Scientist: The target is a bacterial response regulator, or possibly one domain of it, and the binder is a nanobody.

Target sequence: MKTILIISKLTKNVELMADFLQKQGYNTIKAYSYKDLDKILIDPHFDIAFLDIAGYDKNIWDYCKKLKLLNKPFYVLSSCNNPKIKEESLTRGAKGVIVKPIVIKEFLAIIQSLLR

Starting nanobody: QVQLVESGGGMVQPGGSLRLSCAASGFTVSDYDMSWVRRAPGKGPEWVSVITKNNGGTSYADSVEGRFTISRDNAKNTLYLQMNSLKPEDTALYYCARLRQSSSPSDRLYWGQGTQVTVSS

Predicted complex (target, then binder):
């Protein structure tokens, strides 16, 4: 059973995403703070990650580089189509960026692609 | 029983080189993602480099890219870290690690006891 890390400061959105993914047959790990991420990345128990960058400061990009170093595929979630966010995400090792709101079919296709 | 034994650490002047070795037993090195991790005085662990199972793709922390090279010798079941152009900031206890391949409970992270690298004038 594959495990998906969900990273976001928005608690309601994390819970909804986790509930959906669990119904699709995935385990989920939730991270809200840098402290949560630090604990998880010492001994990573996940296969792929989704990172909602809303509410984090510039230090979030260092965590993206850690995910890249550890060969953990991830996508960035963004509230707007901002070319600078896309450029930074790809430079820091993201496989892509999803502009919210998330379309369910697209989301599932991305998950399957990342787990390939 | 999985064991990882690091060696090759020591004292070296800035600009010098060292090669670390990690003798692995109880598993085949090429079946796992393998890593070097360092812990500098007063700091938390830093992932330095990863070499992927099978195909041997490599990745590095920004702080060491271009200076360090991770490799393995499958016949000797041994992981290496070639460290060139060493800086005082590279002073740390260096660990070899076998990374989890999945979230399965039977798949564990393992590390050795570490080998000390000291870079000073």
């Amino acid at each position: 059973m594959k495990t998906i890390l969900i990273i976001s400061k928005l608690t309601k959105n994390v819970e909804l995403m986790a509930d959906f993914l669990q119904k699709q047959g995935y385990n989920t790990i939730k991270a809200y703070s840098y402290k949560d991420l630090d604990k998880i990345l010492i001994d990573p128990h996940f296969d792929i990650a989704f990172l909602d960058i809303a509410g984090y400061d510039k230090n979030i990009w260092d965590y993206c580089k850690k995910l890249k170093l550890l060969n953990k595929p991830f996508y960035v979630l963004s509230s707007c189509n901002n070319p600078k966010i896309k450029e930074e995400s790809l430079t820091r090792g993201a496989k892509g960026v999803i502009v919210k709101p998330i379309v369910i079919k697209e989301f599932l296709a991305i998950i399957q692609s990342l787990l390939r | 029983q999985v064991q990882l034994v690091e060696s090759g650490g020591g004292m070296v002047q800035p600009g010098g080189s060292l090669r670390l070795s990690c003798a692995a037993s109880g598993f085949t090195v090429s079946d796992y993602d393998m890593s070097w991790v360092r812990r500098a005085p007063g700091k938390g662990p830093e992932w330095v480099s990863v070499i992927t199972k099978n195909n041997g793709g490599t990745s590095y922390a920004d702080s060491v890219e271009g200076r360090f090279t991770i490799s393995r010798d499958n016949a000797k079941n041994t992981l290496y870290l070639q460290m060139n152009s060493l800086k005082p900031e590279d002073t740390a206890l260096y660990y070899c690690a076998r990374l989890r391949q999945s979230s399965s409970p039977s798949d564990r992270l393992y590390w050795g006891q570490g080998t000390q690298v000291t870079v000073s004038s």

Where does the nanobody sit?

Colleague: Against two helical stretches of the target, around L41 and L69, along with the loop carrying D43 and H45 and the nearby N-terminus. All structures and outcomes here are computed rather than measured, with each effect inferred from how a predicted interface scores. Numbering is sequential along each chain and follows no antibody scheme.

Scientist: What does the starting design put there?

Colleague: Its framework W47 lies against target L69 and L70 and hydrogen-bonds to the backbone of L41. In CDR2, V50 and S59 both meet target L69, and the binder's D62 forms a salt bridge with target K65. In CDR3, R100 and L109 meet target D43, while S103 hydrogen-bonds to target M1 and T3. This design is the first template, meaning the best so far, on which each round is built and against which it is compared.

Scientist: What does V50→T do in CDR2?

Colleague: It scores about level with the template and is not kept. Valine rests on target L69, whereas the similarly shaped but more polar threonine meets target D38 in a different pose. The new arrangement brings no predicted advantage.

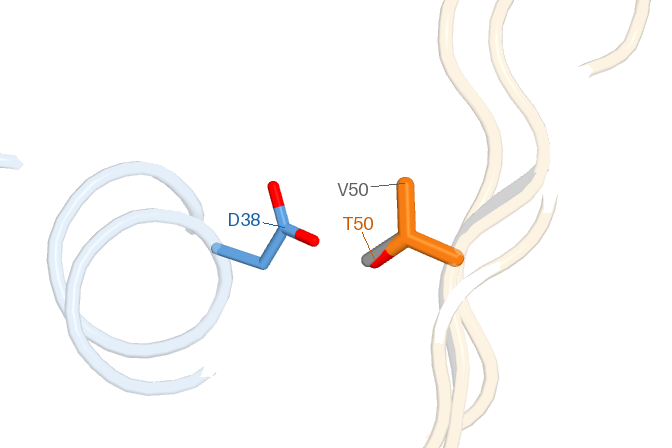
V50→T beside target D38, with the old binder laid onto the new pose, the old side chain gray, the new one orange and target residues blue. Dashes in these pictures mark polar contacts in a single prediction; the text counts only contacts that most of the models share.

Scientist: And L109→R, in CDR3?

Colleague: That scores far below the template. Leucine lies against target D43, and with arginine the binder has no reliable predicted placement. A positive charge near an aspartate sounds attractive, but this long side chain may not fit the space.

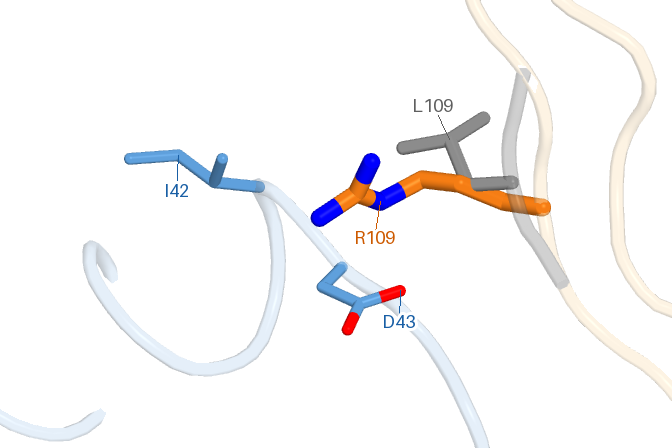
L109→R with target I42 and D43.

Scientist: What about S102→N in the same loop?

Colleague: The score is essentially unchanged, so serine stays. Both small polar side chains only graze target D47, which suggests that little depends on this contact.

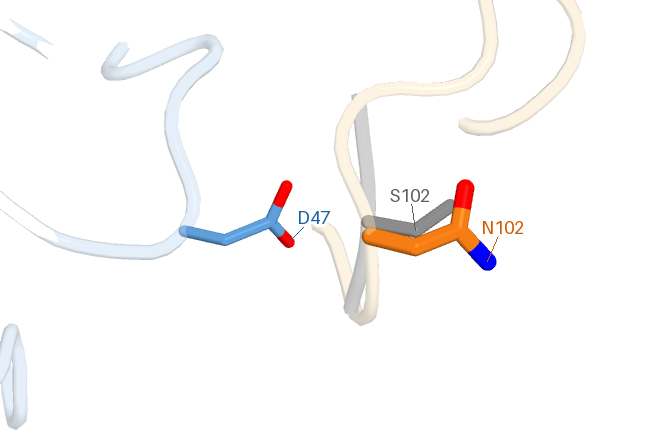
S102→N with target D47.

Scientist: How does L109→H fare?

Colleague: Far below the template. Where leucine sits against target D43, histidine leaves the complex without a dependable pose. It is shorter than arginine, but its rigid ring may also be too bulky here.

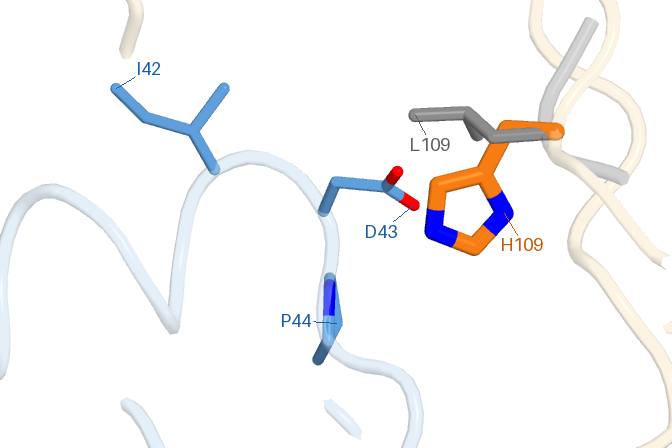
L109→H with target I42, D43 and P44.

Scientist: What happens with R100→N, also in CDR3?

Colleague: It scores far below the template. Arginine forms a salt bridge with target D43, and it both lies against and hydrogen-bonds to target H45. Asparagine has neither the charge nor the reach, which may be why the placement becomes uncertain.

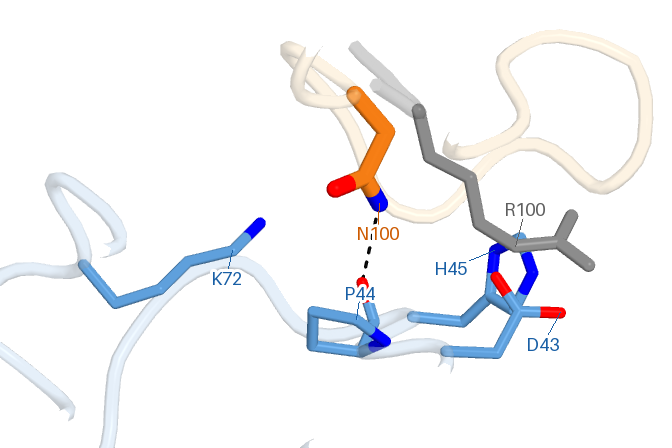
R100→N with target D43, P44, H45 and K72.

Scientist: And its neighbor, Q101→S?

Colleague: That comes out about even and is not carried forward. Neither residue holds a consistent contact with the target. A hydrogen bond appears elsewhere, from binder D33 to target N71, with no evident benefit.

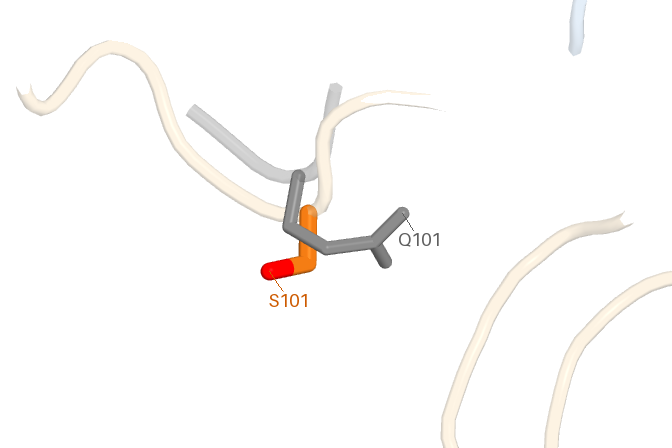
Q101→S, with no target residue close enough to draw.

Scientist: What does L109→K give?

Colleague: A score below the template, though the drop is smaller than with arginine or histidine. Leucine's contact with target D43 again gives way to an uncertain pose. Lysine's slimmer, flexible chain may be easier to accommodate, but an opposite charge is evidently not enough.

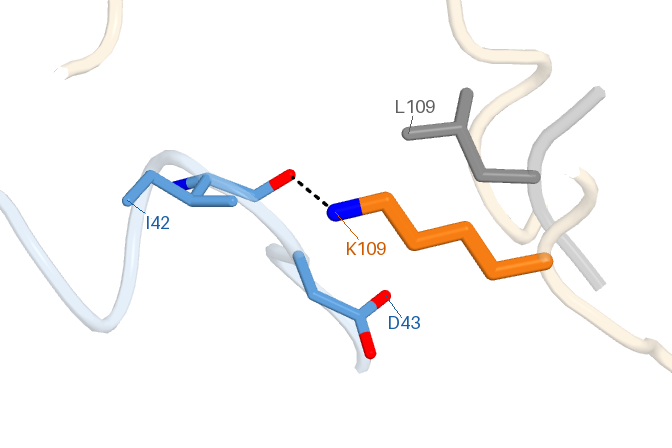
L109→K with target I42 and D43.

Scientist: And R108→K, one position earlier in CDR3?

Colleague: It roughly ties with the template, which keeps its arginine. The charge is preserved, and neither side chain steadily engages the target. The bond from binder D33 to target N71 turns up again, still without a gain.

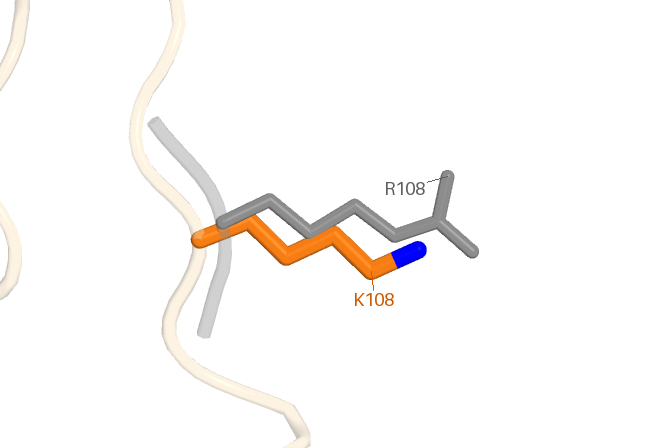
R108→K, with no target residue near enough to show.

Scientist: How about R100→T?

Colleague: This one falls far below the template. No trustworthy pose replaces the one in which arginine engages target D43 and H45. Two short neutral residues now fare alike, suggesting that this template relies on arginine's length, its charge or both.

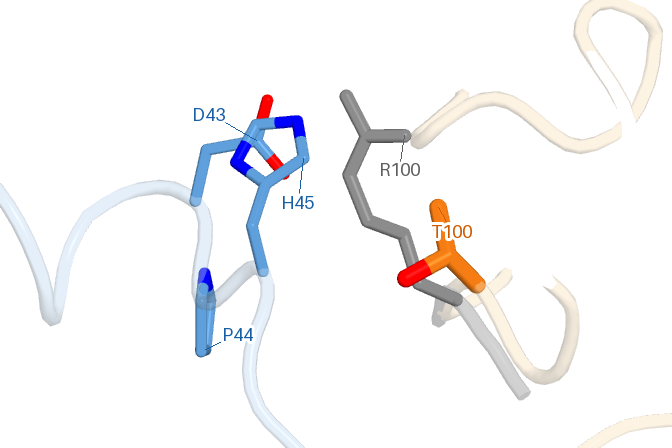
R100→T with target D43, P44 and H45, the variant laid onto the earlier design's pose.

Scientist: What comes of V50→D?

Colleague: It scores far below the template. Valine touches target L69, but with aspartate the binder cannot be placed with confidence. Since neutral threonine is tolerated, the likely trouble is the cost of stripping water from a charge beside the target's leucines.

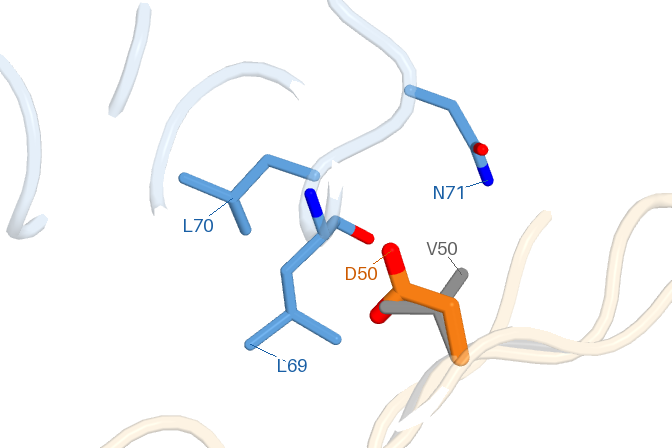
V50→D with target L69, L70 and N71, the variant laid onto the earlier design's pose.

Scientist: And D33→N, in CDR1?

Colleague: That scores above the template and takes its place. Aspartate has no stable target contact, while asparagine brushes target L70, and the pose shifts. Binder W47 gives up its hydrogen bond to the target's L41 backbone and its contact with L70, settling against L41 and I42. Binder V50 moves from target L69 to L70. Removing a charge near this hydrophobic patch may permit the new seating, since asparagine's own contact seems too slight to explain the gain.

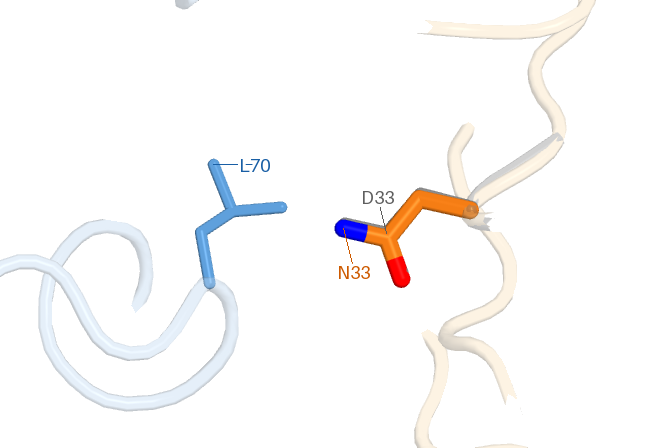
D33→N with target L70, the old binder laid onto the new pose.

Scientist: With N33 in place, what does S59→Q do in CDR2?

Colleague: It lands far below the new template. Serine now only skims target K66 and L69, and glutamine presses on both. Binder N33 also closes on target L70, and the backbones of binder Q101 and S103 gain hydrogen bonds to target K72 and D47, respectively. However, binder W47 loses target L41 and I42, and V50 loses target L70. That hydrophobic packing seems to be worth more than the added contacts.

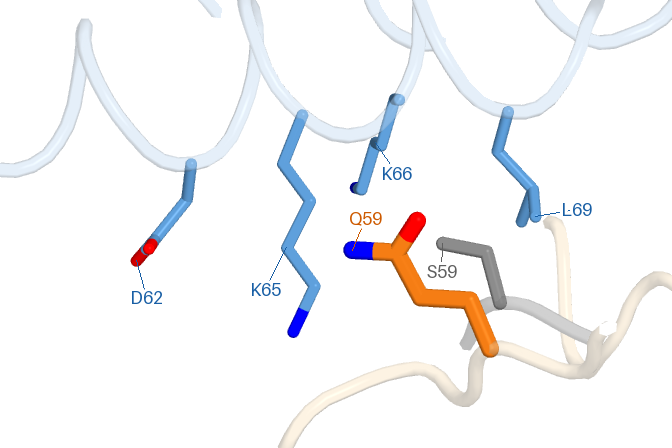
S59→Q with target D62, K65, K66 and L69.

Scientist: What about T52→Y, also in CDR2?

Colleague: Its score is far below the template's. Threonine fits against target L69, and tyrosine leaves no convincing pose. The large ring probably needs more room than this spot offers.

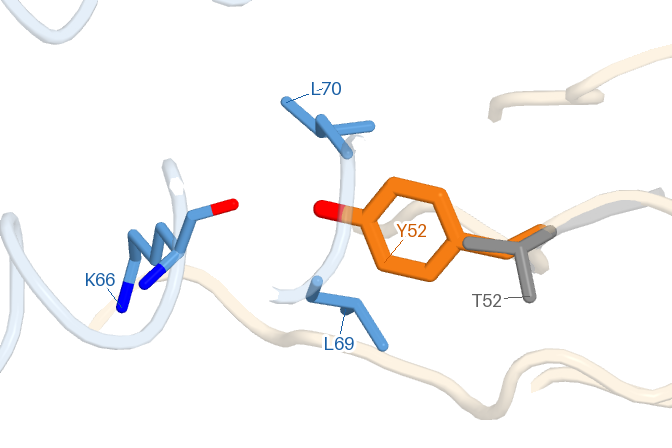
T52→Y with target K66, L69 and L70, the variant laid onto the earlier design's pose.

Scientist: How does L109→T fare?

Colleague: It scores above the template and is carried forward with N33. Leucine merely rests against target D43, whereas threonine hydrogen-bonds to it. A compact side chain with a hydroxyl plausibly suits this carboxylate better than the larger residues tried, although those were on an earlier template. Elsewhere, binder V37 gains target I42, R100 gains target P44, and the Q101 backbone bonds to target K72. In exchange, binder W47 loses target L41, V50 loses target L70, and the Y60 backbone loses a bond to target K66.

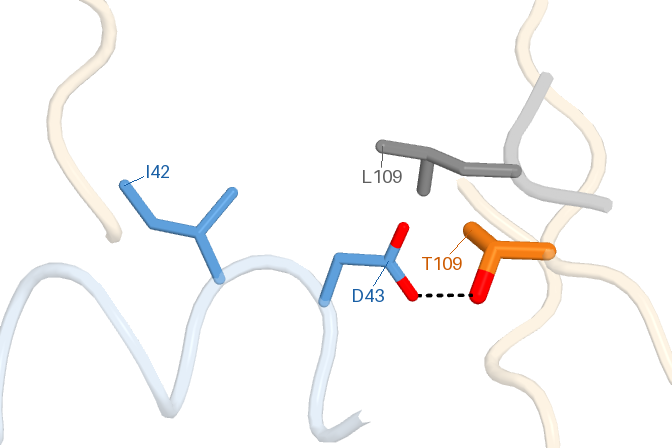
L109→T with target I42 and D43.

Scientist: And L99→W, in CDR3?

Colleague: Far below the template. Leucine lightly touches target I42, P44 and L70, and with tryptophan the pose is unresolved. Those loose contacts might suggest a hydrophobic cavity to fill, but an indole is probably too large or awkwardly shaped for it.

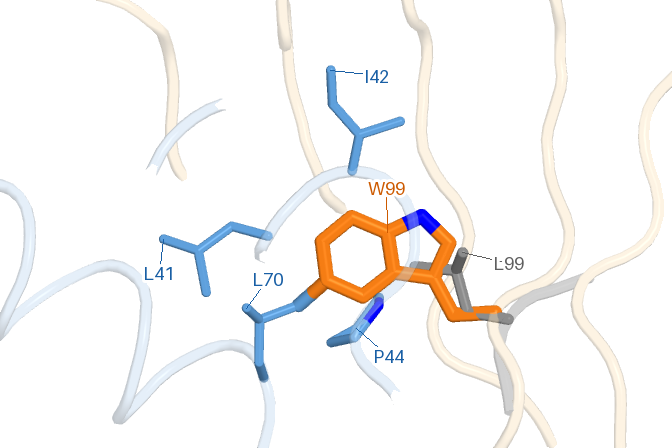
L99→W with target L41, I42, P44 and L70.

Scientist: What does V50→F do?

Colleague: It scores far above the template and joins the retained substitutions. By now valine scarcely reaches target L70, while phenylalanine lies across K66, L69 and L70. Binder W47 recovers target L41, and both S59 and the Y60 backbone hydrogen-bond to target K66. The ring appears to fill a gap over the two leucines and the hydrocarbon stem of the lysine. That fits the earlier rounds here, where threonine adds no reach and aspartate brings a charge to a greasy surface.

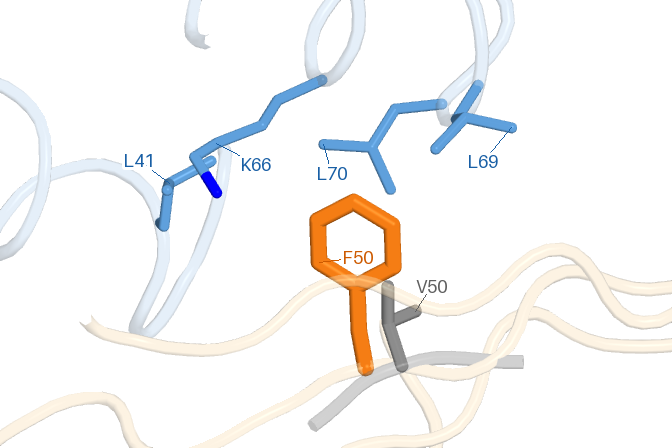
V50→F with target L41, K66, L69 and L70.

Scientist: With F50 there, how about T52→I?

Colleague: It scores below the template, so threonine stays. Isoleucine keeps the contact with target L69 and adds L70, but binder N33 loses that same L70 and R100 loses target P44. As with tyrosine, extra bulk at this position may disturb how the rest of the binder sits.

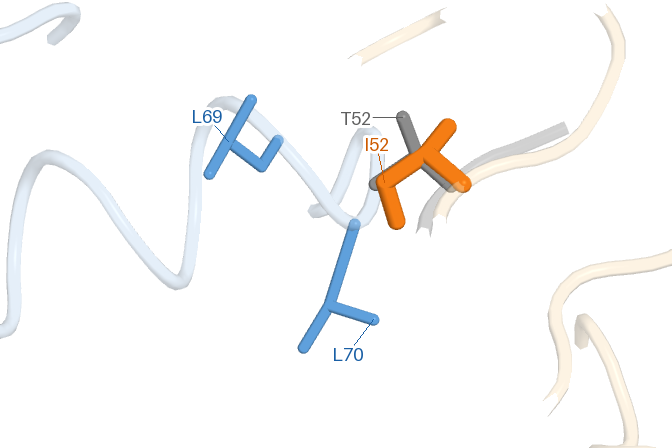
T52→I with target L69 and L70.

Scientist: And R100→N on this template?

Colleague: It comes in below the template and is dropped. Arginine here lies against target P44 and H45 and hydrogen-bonds to H45. Asparagine keeps only the packing against H45, while binder L99 picks up target P44. The penalty is milder than before and a pose survives, perhaps because the rest of the interface now gives more support.

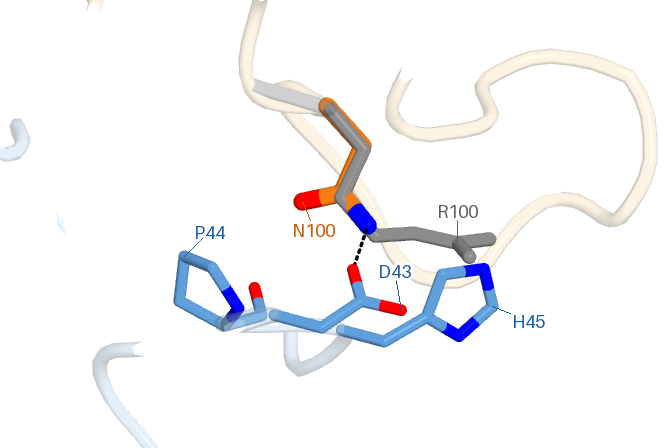
R100→N with target D43, P44 and H45.

Scientist: Which design is best overall?

Colleague: The one carrying D33→N/V50→F/T109 in place of L109, that is, D33→N/V50→F/L109→T. It scores far above the start and its predicted interface is confident, though whether it really binds is unknown.

Final sequence: QVQLVESGGGMVQPGGSLRLSCAASGFTVSDYNMSWVRRAPGKGPEWVSFITKNNGGTSYADSVEGRFTISRDNAKNTLYLQMNSLKPEDTALYYCARLRQSSSPSDRTYWGQGTQVTVSS

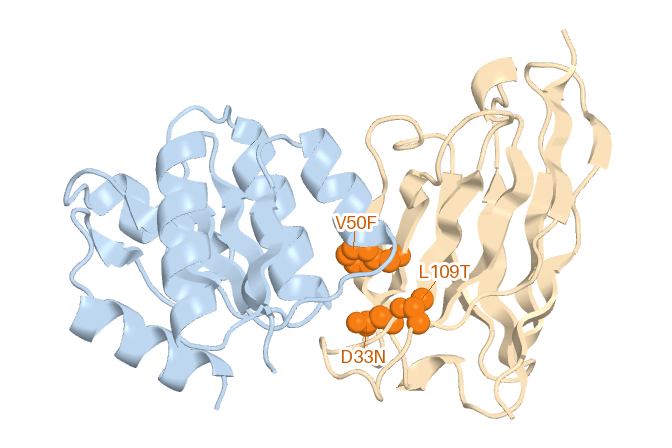
The whole final complex, with the target pale blue, the binder pale orange and the side chains that differ from the start as orange spheres.

Scientist: So what does this target want from a binder?

Colleague: The predictions favor aromatic cover for its helices and well-placed polar groups for its loops. Binder F50 covers target K66, L69 and L70, flanked by a neutral N33 and a compact T52. Framework W47 spans target D38, L41, I42 and K66, while binder V37, P45 and W111 gather around target I42. A small S59 and the Y60 backbone supply hydrogen bonds to target K66.

In CDR3, they favor a short hydroxyl side chain at 109 for target D43, and arginine at 100 for target P44 and H45. Binder S103 hydrogen-bonds with target M1, T3, H45 and D47, though no substitution tests its importance. Positions 101, 102 and 108 tolerate the polar swaps tried on the starting design.

They argue against a negative charge at binder positions 33 or 50, larger side chains at 52, 59 and 99, short neutral replacements for R100, and arginine, lysine or histidine at 109. Of the positions tried, only 50 rewards added bulk with stronger predicted binding.